A minibinder against GTP-dependent dephospho-CoA kinase

The surface covered by the binder consisted of one face of a helix, a neighbouring strand and nearby loops, with charged side chains lying among small nonpolar ones. It belonged to GTP-dependent dephospho-CoA kinase from Nitrososphaerota, possibly represented here by a single domain. The binder was a helical protein of 68 residues. All structures and changes in binding were computed, and none was checked by experiment.

Target sequence: MRRWPYGRRLCFSEDLKEELRKPLGVLYVGDVTSSSRQAVEAILARGAEPVVTVGDVTTSSFIKQDLKPKTAIVDYRFERVDFRERVDFSGYRVVRIRNPAGCISPEAAEAVFSAVRDEGSVVLVVEGEEDLLALPAILACGDGGAVAYGQPKTGCVVVFVDGAARGRVVDILRRAGFT

Starting binder: MSLAYIKKLLKNKEARKLYLELDEKVQKMIKRKKERGEFKSLKDLEREYQKARRKKLKQFVKEAEKLQ

Modelled complex:
């Protein structure tokens, strides 16, 4: 998929949000450190490129374990001094975007596509909610990419991107479009 | 075993294939048990997962060292 195909925001019903609580990829079970270590090992074993992280905790844990994502998608509050001092974003271009809660805006989704395909490393700082932006990240990756995000209280999910993974995301987005 | 050591072993292409094969076996085993209800509780299923993962990681290191 070359561009984000939706010209208006897609808002997710509670039923569809519940469906999205199921892992979109491989679930690595454990606390933050253990689950992210498992995810990092699997990504390295796959030779996955690009690597995209979604969420403050997942991003910081990957970087602390010496895997700098090509693209990081983080909460606006991630810029607080106490978080930034723990995470080395040297060499990253910082891009700020807005994304309303429970929805995917076309502007945010296009920023994700641009970041994933940028020549350099980009951190997207999201005002609003960033977690649904895992969906445009999966679509923006070519075959062999990886999108990682946290599963609350459970572990870390890694989507190893292929046609089937992108197809599942397209189906989810079509369902969100029928509101 | 440390993540740095695992990363060193994963520089070898055959070791990467081995890691993925072992990881897939663990993932398939847990998925099958979950689908068939072959567990006493979700906490016990998580414990089985972690035990299987530790066993597979030990096997990975032992065999991957021979590939270096």
């Amino acid at each position: 998929m070359r561009r984000w195909p939706y010209g208006r925001r897609l808002c997710f019903s509670e039923d569809l949000k519940e469906e999205l609580r199921k892992p979109l990829g491989v679930l690595y079970v454990g606390d933050v450190t253990s689950s992210s270590r498992q995810a990092v090992e699997a990504i390295l074993a796959r030779g996955a490129e690009p690597v995209v992280t979604v969420g403050d905790v997942t991003t910081s844990s990957f970087i602390k374990q010496d895997l700098k994502p090509k693209t990081a998608i983080v909460d606006y509050r991630f810029e607080r001094v106490d978080f930034r001092e723990r995470v080395d974003f040297s060499g990253y271009r910082v891009v700020r975007i807005r994304n309303p809660a429970g929805c995917i805006s076309p502007e945010a989704a296009e920023a994700v596509f641009s970041a994933v395909r940028d020549e350099g490393s980009v951190v997207l700082v999201v005002e609003g909610e960033e977690d649904l932006l895992a969906l445009p990240a999966i679509l923006a990756c070519g075959d062999g990419g990886a999108v990682a995000y946290g599963q609350p209280k459970t572990g870390c999910v890694v989507v190893f991107v292929d046609g089937a993974a992108r197809g599942r995301v397209v189906d989810i987005l079509r369902r969100a479009g029928f509101t | 075993m440390s993540l740095a050591y695992i990363k060193k072993l994963l520089k070898n292409k055959e070791a990467r294939k081995l890691y993925l094969e072992l990881d897939e076996k663990v993932q398939k085993m847990i998925k099958r048990k979950k689908e068939r209800g072959e567990f006493k509780s979700l906490k016990d299923l998580e414990r089985e997962y972690q035990k299987a993962r530790r066993k597979k990681l030990k096997q990975f290191v032992k065999e991957a060292e021979k590939l270096q």

Substitutions were always in the binder. Each design was built on and compared with the current lead, initially the starting binder.

1. The first design put leucine in place of Lys7 and phenylalanine in place of Gln27. Lys7 had rested against target Leu44 and hydrogen-bonded to the backbone of target Gln65 and Asp66, while Gln27 touched target Val26. Following these substitutions, the target was predicted to be bound far worse. No reliable binding arrangement emerged, and this design alone could not separate the two effects.

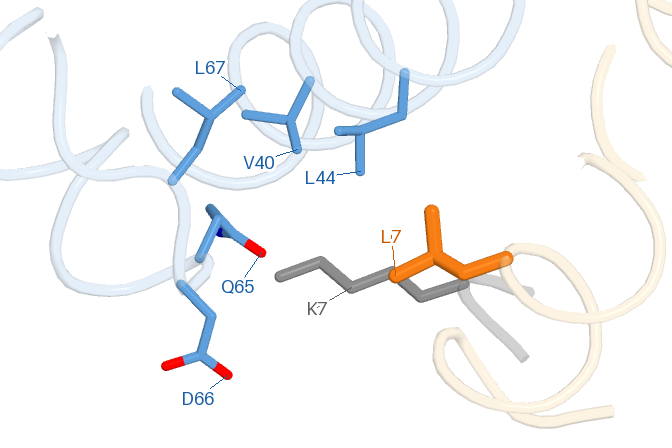
Leucine in place of Lys7 near target Leu44, Gln65 and Asp66, with the old side chain gray, the new one orange and target residues blue. Only one of the repeated predictions is pictured each time, with dashes for its possible hydrogen bonds; the description keeps to bonds found in a majority of the models.

2. Next came phenylalanine in place of Leu20, which had lain against target Ala45 and Arg46. This was worth a look because it greatly impaired predicted binding. The ring kept Arg46 but lost Ala45, and a new salt bridge from binder Arg53 to target Glu41 did not compensate. Leucine's smaller, branched shape probably fitted the helix surface better.

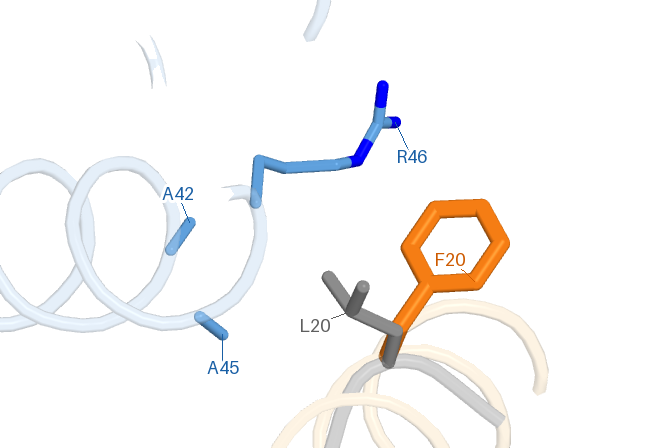
Phenylalanine in place of Leu20, with target Ala42, Ala45 and Arg46.

3. This design had lysine in place of Ile6, which had leaned on target Glu41. Predicted binding deteriorated sharply. The lysine formed a salt bridge with Glu41 but also sat near the positive charge of target Arg37, and binder Met1 lost its backbone hydrogen bond to that arginine. Repulsion may have outweighed the new charge pair.

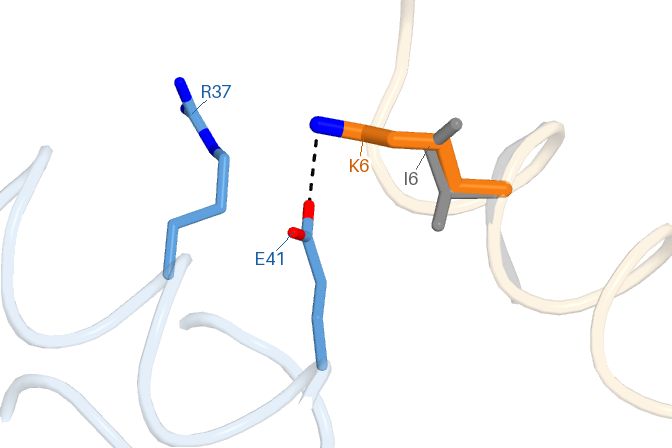
Lysine in place of Ile6, with target Arg37 and Glu41.

4. Glutamate in place of Met1 came with leucine in place of Gln27. The old residues had made, respectively, a backbone hydrogen bond to target Arg37 and a contact with target Val26. In summary, predicted binding went neither up nor down appreciably. Both interactions survived, which made sense, since a backbone bond needs no particular side chain and leucine suits a valine neighbour.

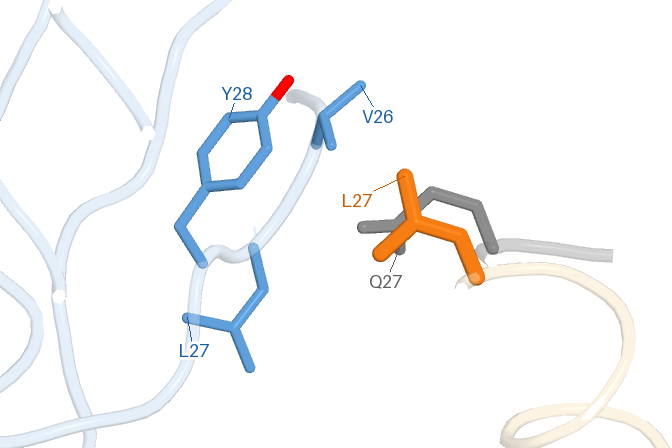
Leucine in place of Gln27, with target Val26, Leu27 and Tyr28.

5. The third helix received aspartate in place of Glu46 and leucine in place of Tyr49. Both originals had touched target Val29, and Tyr49 also hydrogen-bonded to target Gln38. With this pair, the binder was predicted to hold the target less firmly. Both new residues still reached Val29, but the Gln38 bond disappeared, as did the bond from binder Gln50 to the Val29 backbone. Those losses were a plausible cause, though neither substitution was tested alone.

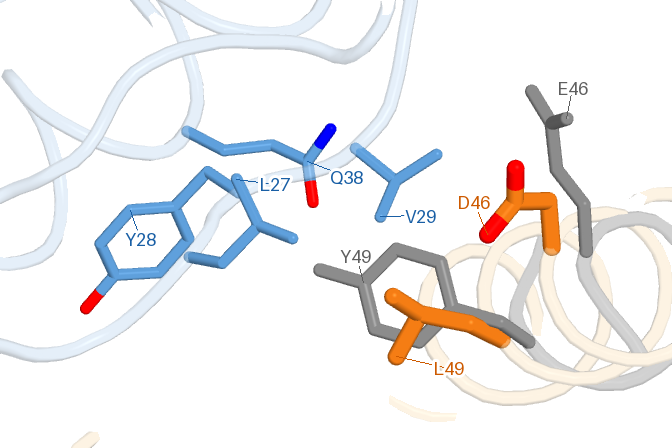
Leucine in place of Tyr49 and aspartate in place of Glu46, with target Tyr28, Val29 and Gln38.

6. Here leucine in place of Lys7 stood alone, replacing the residue that spanned target Leu44 and the backbone of Gln65 and Asp66. Following this substitution, the target was expected to be bound far worse, and the model could not place the binder dependably. It was therefore enough to account for design 1. Lysine's reach or charged tip presumably supplied something that leucine could not.

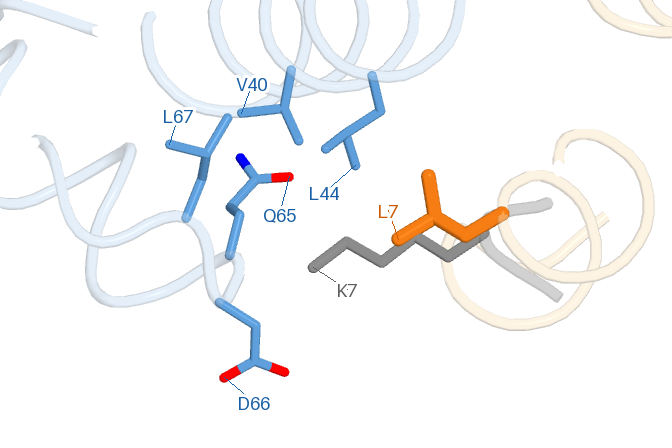
Leucine in place of Lys7, with target Val40, Leu44, Gln65 and Asp66.

7. Arginine in place of Leu3 was combined with methionine in place of Leu57. Leu3 had nestled against target Arg37, Glu41 and Gln65, whereas Leu57 only grazed Glu41. The pair was worth a look because it hardly moved predicted binding. Arg3 merely brushed target Arg37 and the region from Lys64 to Asp66, and Met57 stayed marginal. Binder Met1 lost its bond to Arg37, Lys7 its bond to Asp66, and Leu10 its contact with Ala45. The contacts did not explain why this cost so little.

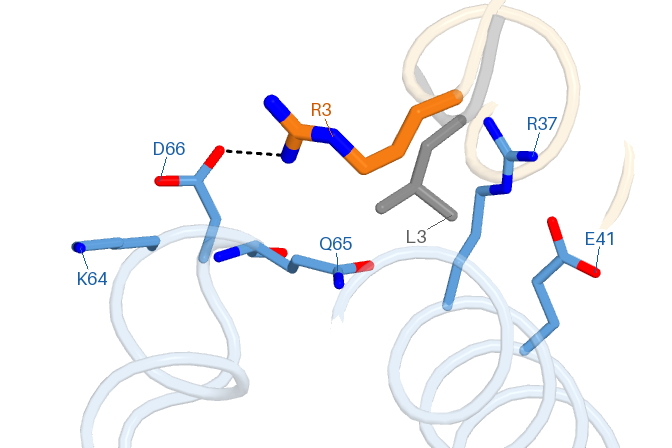
Arginine in place of Leu3, with target Arg37, Glu41, Lys64, Gln65 and Asp66.

8. This design used glutamine in place of Leu3, beside target Arg37, Glu41 and Gln65, and methionine in place of Gln27, beside target Val26. Predicted binding remained comparable. Gln3 kept Arg37 and hydrogen-bonded to Gln65, while Met27 reached both Val26 and target Tyr28. The third helix gained contacts with target Val29, Gly30 and Ser34, but binder Lys7 lost its Asp66 bond. Positions 3 and 27 seemed tolerant of varied chemistry.

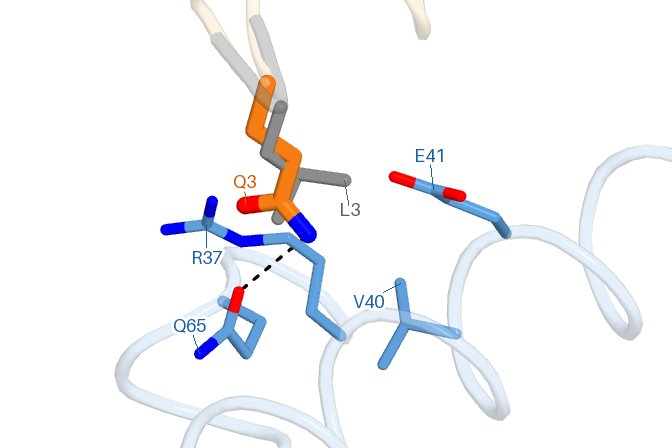
Glutamine in place of Leu3, with target Arg37, Glu41 and Gln65.

9. Lysine in place of Ile6 was paired with aspartate in place of Leu10, replacing residues that had touched target Glu41 and Ala45, respectively. In short, predicted binding headed steeply downward, with no trustworthy model of the complex. The lysine had already been damaging alone, so the aspartate's share was unknown, although a carboxylate would be an awkward partner for alanine.

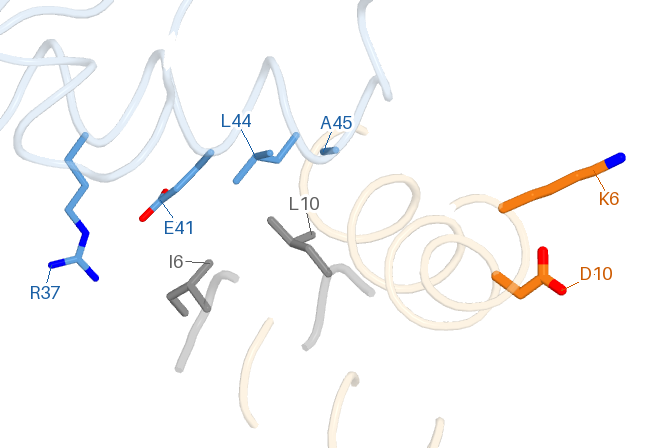
Lysine in place of Ile6 and aspartate in place of Leu10, overlaid on the earlier design's pose, with target Arg37, Glu41, Leu44 and Ala45.

10. Leucine in place of Lys7 was joined by phenylalanine in place of Tyr49. Lys7 had contacted target Leu44, Gln65 and Asp66, and Tyr49 had contacted target Val29 and Gln38. With both, the binder held the target far less firmly in the prediction and found no convincing position. Since the leucine did that by itself, the value of the tyrosine hydroxyl remained open.

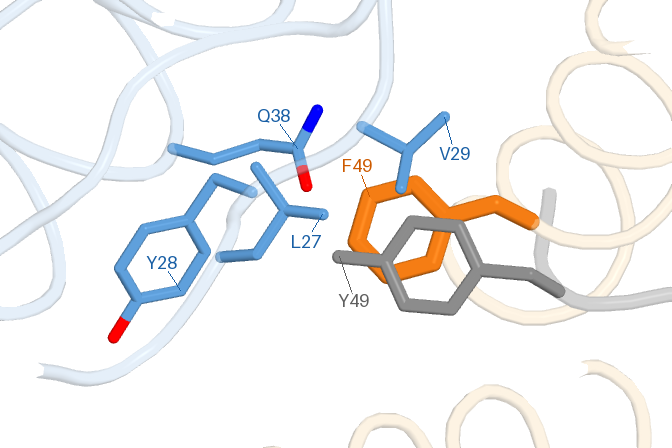
Phenylalanine in place of Tyr49, with target Tyr28, Val29 and Gln38.

11. The second helix received valine in place of Tyr19, whose ring had covered target Glu41, Ala42 and Ala45 while hydrogen-bonding to Glu41. Following this substitution, the target was predicted to be bound far worse, and the binder's placement became uncertain. Valine was probably too short to fill the space over the alanines, and it had no hydroxyl to offer the glutamate.

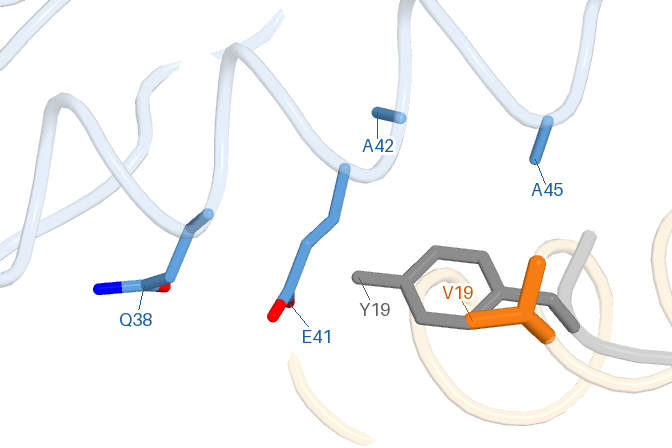
Valine in place of Tyr19, with target Gln38, Glu41, Ala42 and Ala45.

12. Next was phenylalanine in place of Arg16, which had rested on target Ala45. This was worth a look because it severely impaired predicted binding, leaving no dependable complex. That modest contact did not explain so large an effect, but a rigid ring may have fitted poorly where a flexible, charged chain had lain.

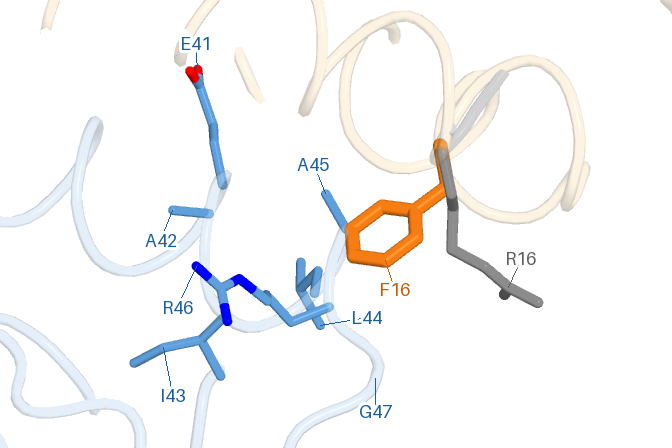
Phenylalanine in place of Arg16, overlaid on the earlier design's pose, with target Leu44, Ala45, Arg46 and Gly47.

13. This design carried phenylalanine in place of Leu10, which had touched only target Ala45. Predicted binding improved greatly, and the design became the current lead. The ring spread across target Glu41, Leu44 and Ala45, probably burying more of the helix's nonpolar surface. Binder Leu3 lost contact with Glu41, and Lys7 lost its hydrogen bonds to Gln65 and Asp66. Those bonds alone were therefore unlikely to explain why leucine at position 7 had fared so badly.

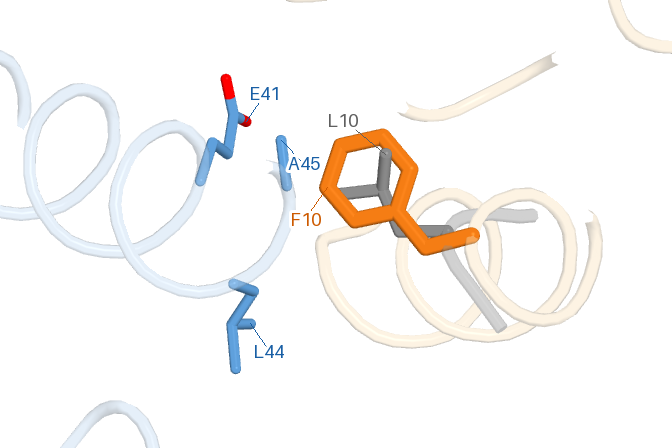
Phenylalanine in place of Leu10, with target Glu41, Leu44 and Ala45.

14. With Phe10 retained, the binder received tyrosine in place of Leu45 and glutamine in place of Glu46, both of which had touched target Val29. In summary, predicted binding moved upward, and this design became the current lead. Both new residues stayed against Val29, while binder Tyr49 gained a hydrogen bond to its backbone and binder Arg53 gained one to target Ser34. The third helix may have seated better, but neither substitution could be credited separately.

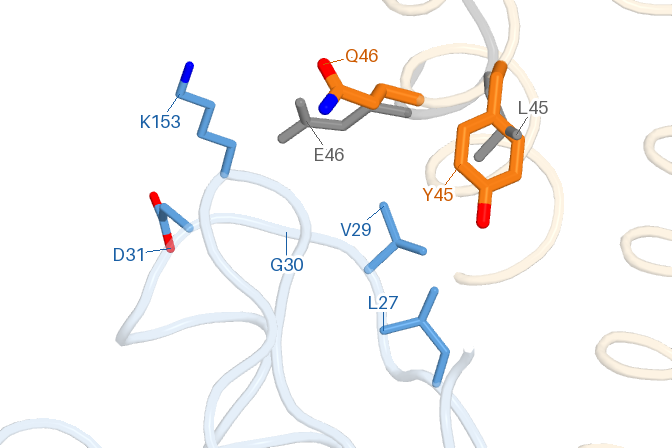
Tyrosine in place of Leu45 and glutamine in place of Glu46, with target Val29, Gly30, Asp31 and Lys153.

15. Glycine in place of Leu3 came with tyrosine in place of Phe10. Leu3 had been touching target Arg37 and Gln65, and Phe10 target Glu41, Leu44 and Ala45. With these substitutions, the binder was predicted to hold the target far less firmly, and no credible arrangement was found. Glycine could have loosened the first helix, or the added hydroxyl could have been unwelcome on the nonpolar patch.

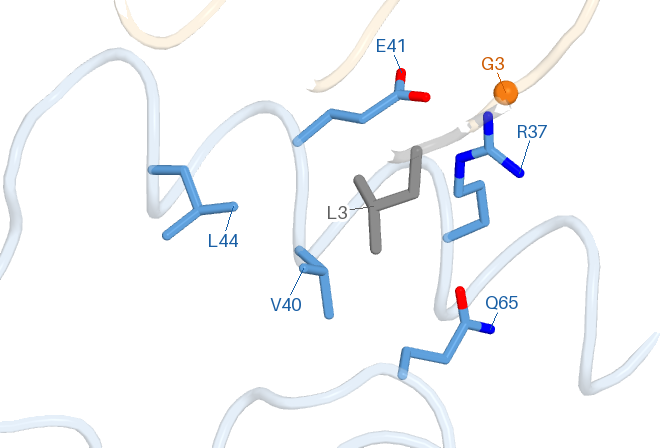
Glycine in place of Leu3, overlaid on the earlier design's pose, with target Arg37, Glu41 and Gln65.

16. This design had leucine in place of Met1, whose backbone bonded to target Arg37, and alanine in place of Leu3, which touched target Arg37 and Gln65. Following these substitutions, the target was expected to be bound about as well as by the current lead. The backbone bond persisted, and Ala3 kept Arg37 while losing Gln65. Bulk at position 3 seemed unnecessary, so lost bulk was an unlikely explanation for design 15.

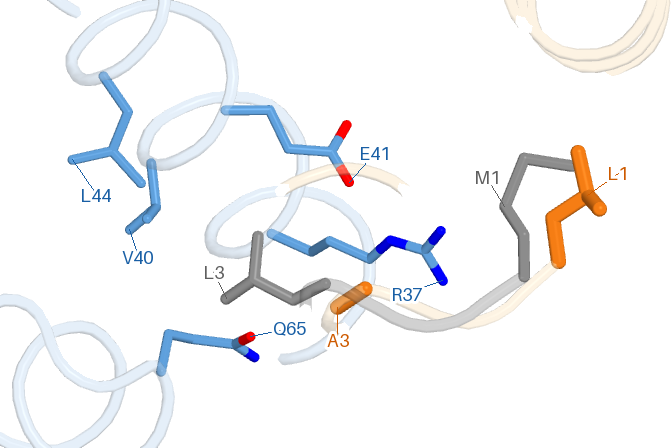
Alanine in place of Leu3 and leucine in place of Met1, with target Arg37, Glu41 and Gln65.

17. Here the substitution was lysine in place of Phe10, the ring lying over target Glu41, Leu44 and Ala45. It was worth a look because it drastically impaired predicted binding, and the model no longer settled on a reliable complex. Despite the nearby glutamate, this site apparently needed broad nonpolar coverage more than an opposite charge.

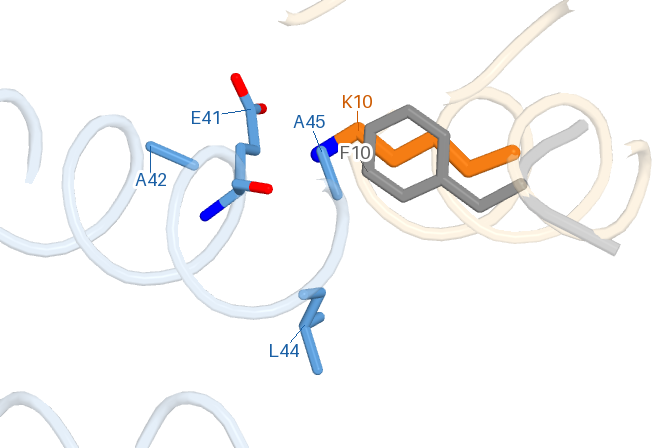
Lysine in place of Phe10, overlaid on the earlier design's pose, with target Glu41, Leu44 and Ala45.

The best overall was design 14, which carried Phe10, Tyr45 and Gln46. It was predicted to bind far better than the starting binder, and its interface was modelled with confidence.

Final binder: MSLAYIKKLFKNKEARKLYLELDEKVQKMIKRKKERGEFKSLKDYQREYQKARRKKLKQFVKEAEKLQ

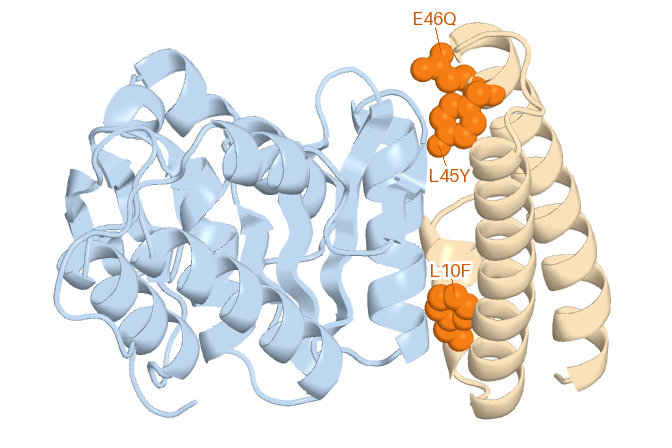
The whole final complex, with the target pale blue, the binder pale orange and side chains that differ from the start as orange spheres.

On the target helix around Glu41, Leu44 and Ala45, the predictions favored close, largely nonpolar coverage. The binder supplied this with phenylalanine at 10, leucine at 20 and tyrosine at 19, which also hydrogen-bonded to Glu41, flanked by the long, charged Lys7 and Arg16. Around target Val29, they favored binder Tyr45 and Gln46 as a pair, with Tyr49, Gln50 and Arg53 providing hydrogen bonds to target Val29, Gln38 and Ser34. Binder Asp23 bonded to target Tyr28 but was never varied, while positions 1, 3, 27 and 57 tolerated some change.

The predictions argued against lysine at binder positions 6 or 10, leucine at 7, valine at 19, and phenylalanine at 16 or 20. They also disfavored the pairs Asp46 with Leu49 and Gly3 with Tyr10. Aromatic bulk was favored only at particular spots, and a salt bridge to target Glu41 appeared to be no substitute for a good fit.